# Nanobody design against an NlpC/P60 family protein

Target, an NlpC/P60 family protein from Streptomyces piniterrae: MHDLPEALRNVPYSGARYPGAETPDCAHGLAGGANCQRYAYAVLRHFGLLIPPLRSAELWADTGATCKADPPQPLDLVLFDGGRAEGRPAGYGAHVGVHLGPDRVLHLCREIGRPAVWTYADFAARPRYARFLGAKRAVGKGGDGGSGAVRRPG

Starting nanobody, numbered sequentially along the chain: QVQLVESGGGSVQPGGSLRLSCVVSGYISSVYLMGWFRQVPGKGLEWVSGILVRIGTTYYADSVKGRFTISQDNAKNTVYLQMNSLKPEDTAMYYCAAPTHDSDDDDDYNYWGKGTQVTVSS

Folding the sequences together gives this model.
Amino acid sequence: MHDLPEALRNVPYSGARYPGAETPDCAHGLAGGANCQRYAYAVLRHFGLLIPPLRSAELWADTGATCKADPPQPLDLVLFDGGRAEGRPAGYGAHVGVHLGPDRVLHLCREIGRPAVWTYADFAARPRYARFLGAKRAVGKGGDGGSGAVRRPG
Amino acid sequence: QVQLVESGGGSVQPGGSLRLSCVVSGYISSVYLMGWFRQVPGKGLEWVSGILVRIGTTYYADSVKGRFTISQDNAKNTVYLQMNSLKPEDTAMYYCAAPTHDSDDDDDYNYWGKGTQVTVSS
């Protein structure tokens, strides 16, 4: 893993600070913490990829700013959940991390409370993350002249 | 706070149709998932249909697929449930519901309407 800027290395977990949450500080700042998605999107933004403030179910269903990817590649968003969610769409409540490379996922979770790099086996060992839903890739990654993965969110 | 108000229930013959409405008010910007539930007397709540209101994706319980259609009109802050080919077993109190967005990603359905009765009988 390359050195991330300090603003991305020492972010406390905060579930209330999800993408699009109303907060009194800067709209994209991490000073008050972040949930898994807000953190993952901030990591992608550091690398020039802009993801709209999609919640996990919206991200999984999205085809405007992202597309499904298999196998995961660096900077893909990867989604995990614990399975069964009666009355919930696929991806609802899913945990979101950033694939950095083979068997390395950067993420921010409540259990650790700070950003960490886990293996896929680390996720599989926790009931809440045991199901790997798949990867989502920013549209226009590697293209020129375009605004990375930016499309109007839903 | 979010408020949900259902309407459109009533009595119909088997094979008939009804359209339920759920008007959303209050802090609408916090709503991204809406669901329809029903309760048959003597049974628990059953999920019927749901919609991701910001992107329009819909999904259905197997028992209603092909007969019910969930839709929305964002200009009116309203979610609809079009119920066709109604059967006696669809008789229930129907509720619209939304989860809160003031907690982490795994929110429960915490906002509920008062319900609207659907009765299917000859």

All structures and outcomes here are computed predictions, not laboratory measurements.

## 1. Positions 54 and 103

Swapping the binder's R to S at position 54 and S to N at position 103 ranks far worse than the starting design. In CDR2, serine still hydrogen-bonds to target E58 but gives up arginine's packing and salt bridge, the likely cost. In CDR3, N103 loses a faint contact with target G15.

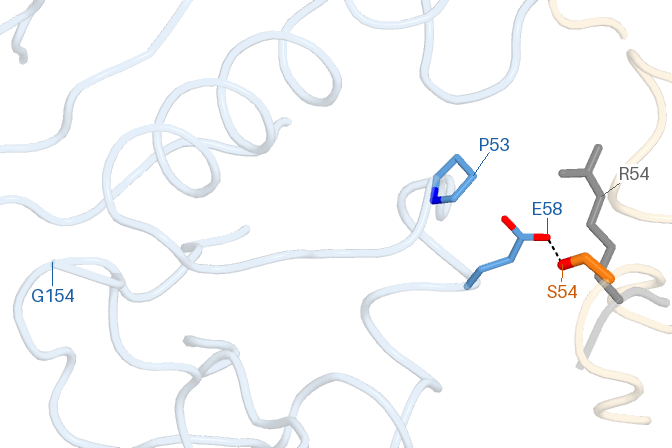
R to S at position 54 near target P53 and E58, with the old side chain gray, the new one orange and target residues blue. Only one of the repeated predictions is pictured each time, with dashes for its possible hydrogen bonds; the discussion ignores those that don't recur across predictions.

## 2. Positions 103 and 104

The candidate with S to L at position 103 and D to N at position 104 is less likely to bind, by the model. Leucine only grazes the target. N104 hydrogen-bonds to target Y13 and R128 and packs on C36, where aspartate merely brushed Y13 and R55. These added contacts do not explain the decline.

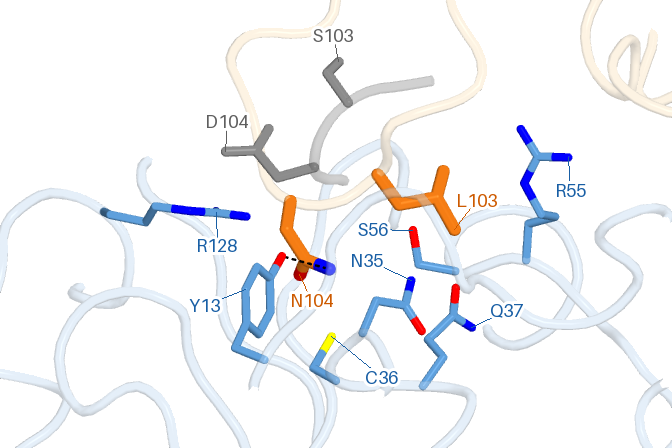
S to L at position 103 and D to N at position 104 near target Y13, C36, R55 and R128, with the old binder overlaid on the new pose.

## 3. Positions 52 and 109

L to F at position 52 with Y to W at position 109 is computed to be strongly unfavorable. The CDR2 phenylalanine extends its packing from target A57 to E58 and P89. The CDR3 tryptophan stays against target R88 but loses tyrosine's hydrogen bond to the G87 backbone. Binder Y32 also leaves target Y92, suggesting that the added bulk disturbs the fit.

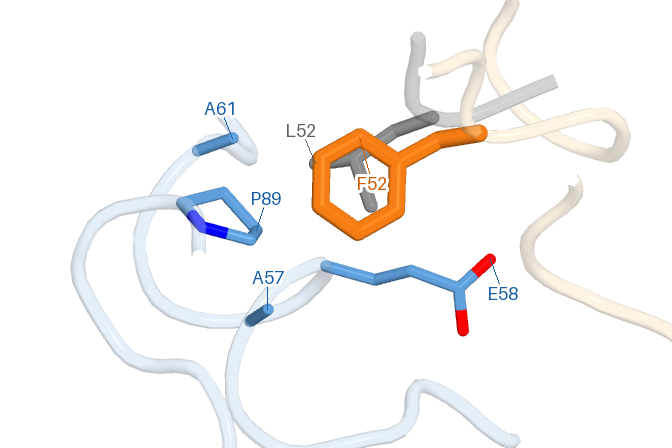
L to F at position 52 beside target A57, E58 and P89.

## 4. Positions 99 and 102

With P to E at position 99 and D to S at position 102, both in CDR3, the candidate ranks better and becomes the parent. Proline only packed on target Y92. Glutamate keeps that packing, hydrogen-bonds to Y92 and forms a salt bridge with target R88. S102 gains a backbone hydrogen bond to target R55, where aspartate had no stable contact. Either swap could contribute.

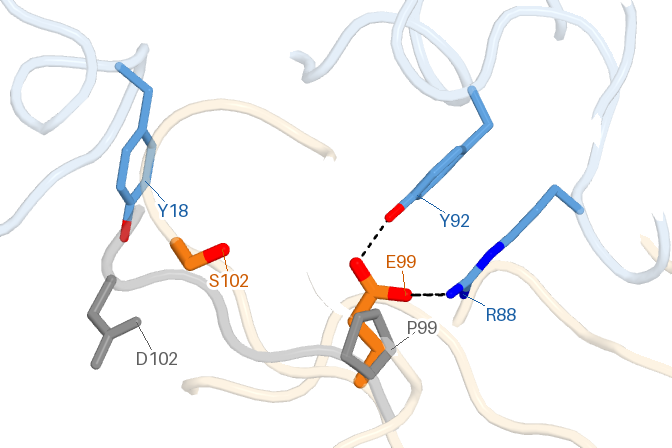
P to E at position 99 and D to S at position 102 with target Y18, R88 and Y92.

## 5. Positions 54 and 108

Changing R to A at position 54 and D to Y at position 108 makes the candidate much less likely to bind, by the model. Alanine loses both the salt bridge to target E58 and a hydrogen bond to the target's P53 backbone. CDR3 position 108 is marginal with either residue, so the missing arginine is the likelier cause.

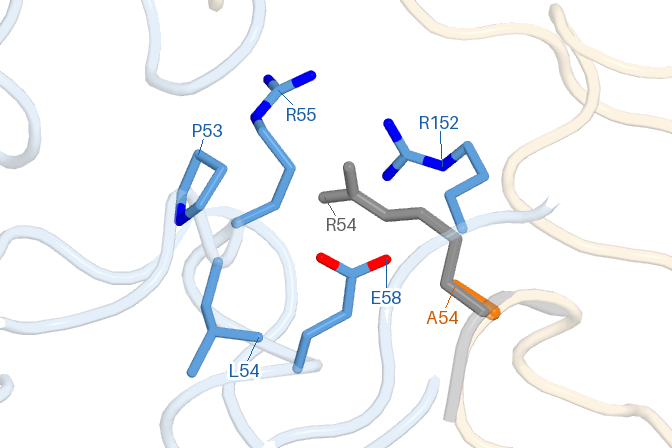
R to A at position 54 near target P53 and E58.

## 6. Positions 32 and 108

Y to I at position 32 plus D to H at position 108 ranks far below the parent. In CDR1, Y32 packs on target R55, E58 and Y92 and hydrogen-bonds to the A57 backbone. Isoleucine, shorter and without a hydroxyl, keeps only R55 and E58. H108 skims target R88 as aspartate did, and binder S103 loses its packing on target G15.

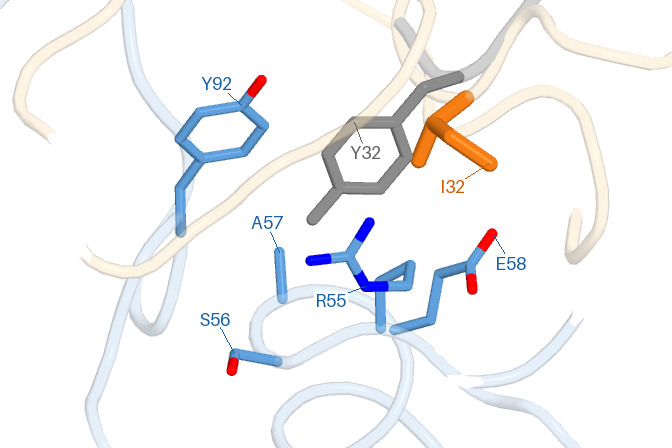
Y to I at position 32 among target R55, A57, E58 and Y92.

## 7. Positions 27 and 32

Two CDR1 swaps, Y to G at position 27 and Y to N at position 32, are computed to be very unfavorable. The model cannot place this binder with confidence, so its contacts are unknown. Y27 has no stable contact in the parent, which points toward the loss of the well-packed Y32, though glycine could also loosen the loop.

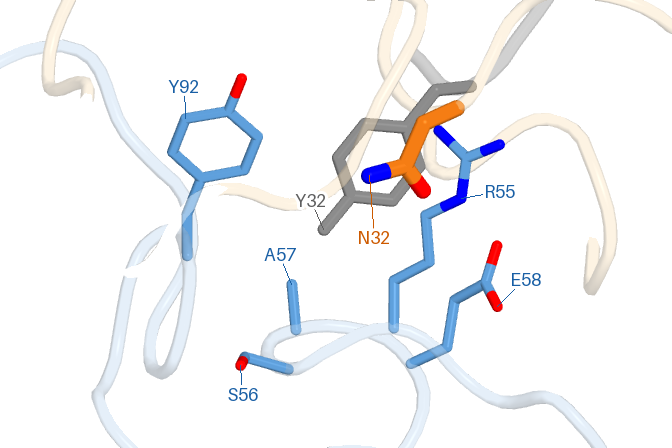
Y to N at position 32 with target R55, A57, E58 and Y92.

## 8. Positions 27 and 59

Y to F at position 27 and Y to M at position 59 together rank worse. Neither ring at 27 holds a steady target contact. In CDR2, Y59 lies against target R88 and P89, while methionine reaches only P89, perhaps for lack of a broad, flat face. Binder S102 also loses its backbone hydrogen bond to target R55.

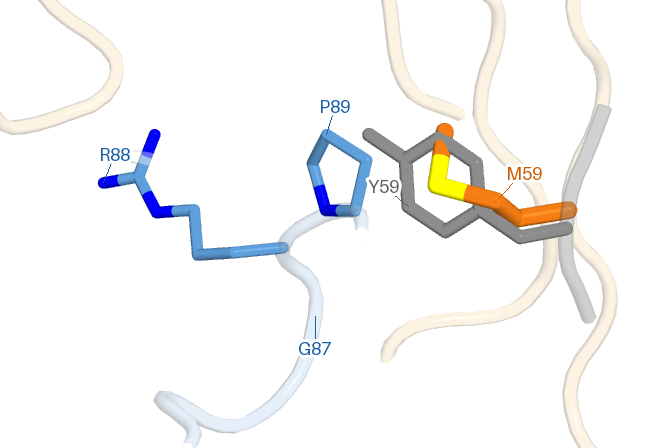
Y to M at position 59 beside target R88 and P89.

## 9. Positions 101 and 108

H to Y at position 101 with D to E at position 108 is computed to be favorable, and both carry forward. Histidine packed only on target Y18. The larger CDR3 tyrosine also covers target R55 and E58, hydrogen-bonds to E58 and makes a backbone hydrogen bond to Y18. E108 remains marginal and binder T57 loses its packing on target A61, so Y101 probably supplies the gain.

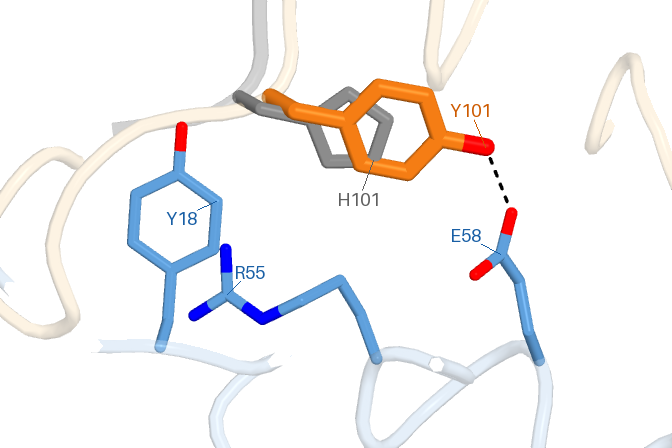
H to Y at position 101 with target Y18, R55 and E58.

## 10. Positions 33 and 102

Swapping L to I at position 33 and S to K at position 102 gives a new parent, more likely to bind by the model. In CDR1, isoleucine packs on target P89 and Y92 just as leucine did. K102 keeps the backbone hydrogen bond to target R55 and adds one to Y18.

Elsewhere, binder D104 gains a backbone-to-backbone hydrogen bond with target G15, binder D105 a salt bridge with target R110, and binder D107 packing on target Y92. CDR3 seems to settle more fully, though neither swap is tested alone.

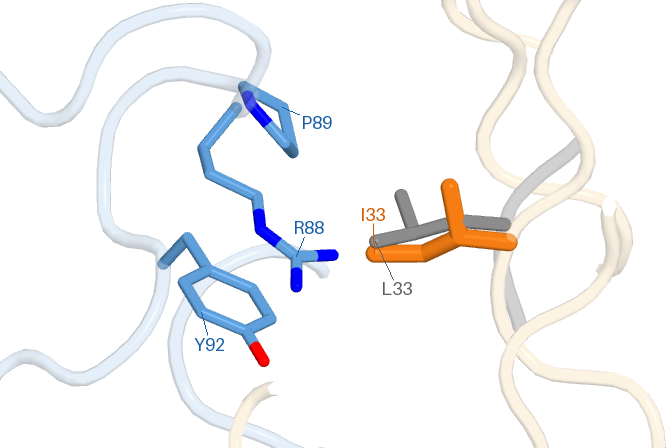
L to I at position 33 near target R88, P89 and Y92.

## 11. Positions 32 and 59

A candidate carrying Y to H at position 32 and Y to P at position 59 ranks much worse. Its pose is too uncertain to read. The replaced tyrosines together covered target R55, E58, R88, P89 and Y92. Histidine offers less surface, and proline may distort the binder's strand.

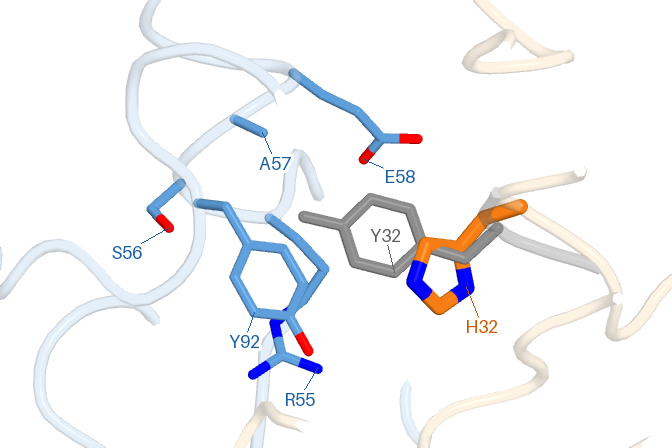
Y to H at position 32 near target R55, E58 and Y92, with the variant overlaid on the earlier design's pose.

## 12. Positions 104 and 107

D to Y at position 104 and D to G at position 107 leave the candidate less likely to bind, by the model. In the parent, D104 hydrogen-bonds to target Y13, G15 and N35 and forms a salt bridge with R55. Tyrosine only packs on G15, suggesting that this polar site suits a small acid. G107 keeps the backbone hydrogen bond to target R88 but loses packing on Y92. Binder D105 also loses its salt bridge to target R110.

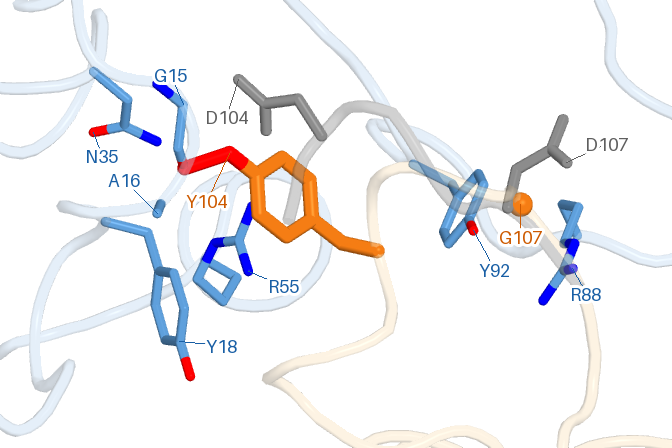
D to Y at position 104 and D to G at position 107 near target G15, N35, R55, R88 and Y92, with the old binder overlaid on the new pose.

## 13. Positions 54 and 59

Combining R to Y at position 54 with Y to E at position 59 is computed to be highly unfavorable. Y54 packs on target L54, E58 and R152 but loses the E58 salt bridge and P53 hydrogen bond. E59 keeps target P89, trading R88 packing for a salt bridge with R84 and a hydrogen bond to the A90 backbone. The new contacts apparently cannot replace the old ones.

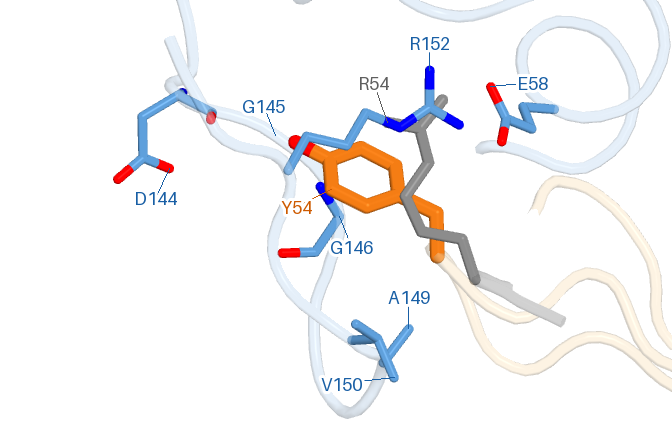
R to Y at position 54 near target E58 and R152.

## 14. Positions 59 and 101

With Y to R at position 59 and Y to T at position 101, the ranking is far worse. No reliable pose emerges. Arginine may be repelled by target R88, and threonine is probably too short to span target Y18, R55 and E58.

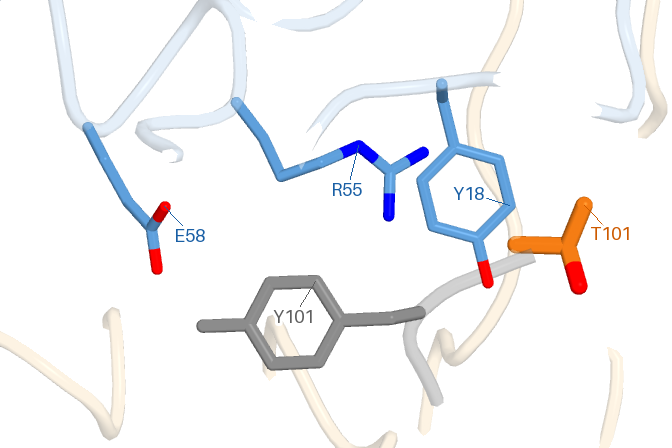
Y to T at position 101 with target Y18, R55 and E58.

## 15. Positions 99 and 102

E to L at position 99 alongside K to D at position 102 is computed to be unfavorable. Leucine still packs on target Y92 but loses the hydrogen bond to it and the R88 salt bridge. D102 packs on target Y18 without lysine's backbone hydrogen bonds. Binder D104 also loses its bonds to target Y13 and G15, suggesting a shift in CDR3.

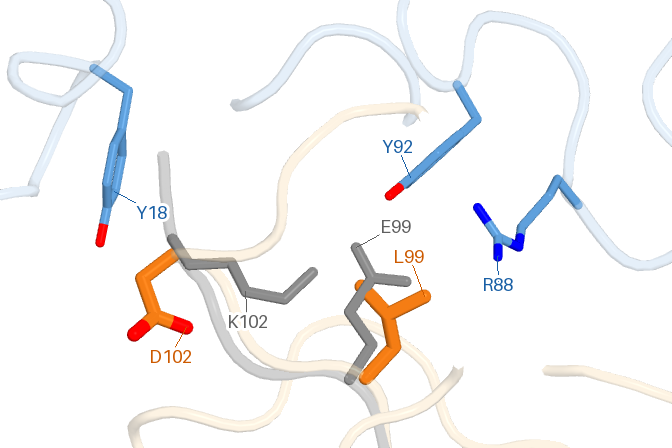
E to L at position 99 and K to D at position 102 with target Y18, R88 and Y92.

## 16. Positions 59 and 101

Y to H at position 59 and Y to E at position 101 make binding far less likely, by the model. H59 keeps target P89 but not R88. E101 retains only packing on target Y18, and its charge may be repelled by target E58. Binder R54 also loses its hydrogen bond to target P53.

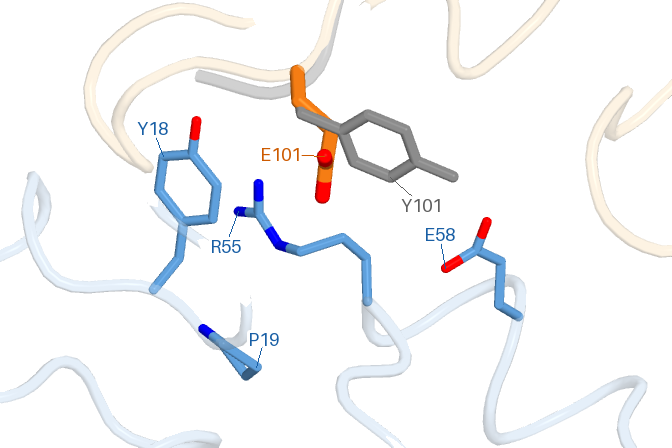
Y to E at position 101 near target Y18, R55 and E58.

## What the predictions favor

The best design is candidate 10: QVQLVESGGGSVQPGGSLRLSCVVSGYISSVYIMGWFRQVPGKGLEWVSGILVRIGTTYYADSVKGRFTISQDNAKNTVYLQMNSLKPEDTAMYYCAAETYKSDDDDEYNYWGKGTQVTVSS

It differs from the start by I33, E99, Y101, K102 and E108, ranks far better, and has a confidently predicted interface.

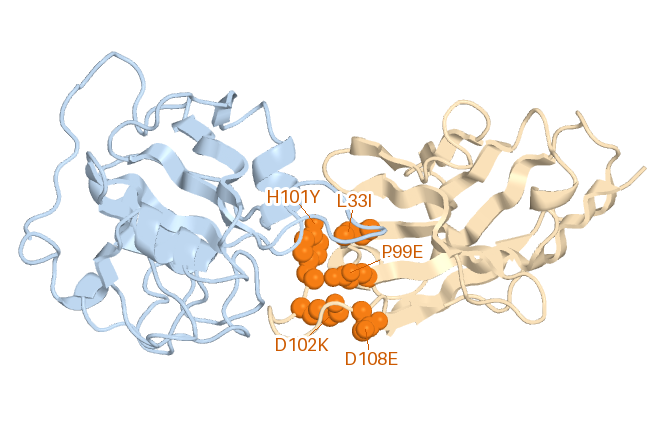
The final complex, with the target pale blue, the binder pale orange and side chains that differ from the start as orange spheres.

Because the swaps come in pairs, preferences at single positions are inferences. The predictions favor binder tyrosines at 32 and 101, packed against target R55 and E58, and at 59, against target R88 and P89. Moderately sized aliphatic residues suit binder positions 33 and 52, near target P89.

Charges are favored where they have a partner: binder R54 with target E58, binder E99 with target R88, binder D104 with target R55, and binder D105 with target R110. Binder position 102 bonds through its backbone, and the preferred designs have lysine or serine there rather than aspartate. Positions 27 and 108 make little contact in the improved designs.

The predictions argue against replacing the tyrosines at 32, 59 and 101, removing the charge at 54, 99 or 104, or enlarging 52 and 109 together. Added contacts tend not to help when they cost these established ones.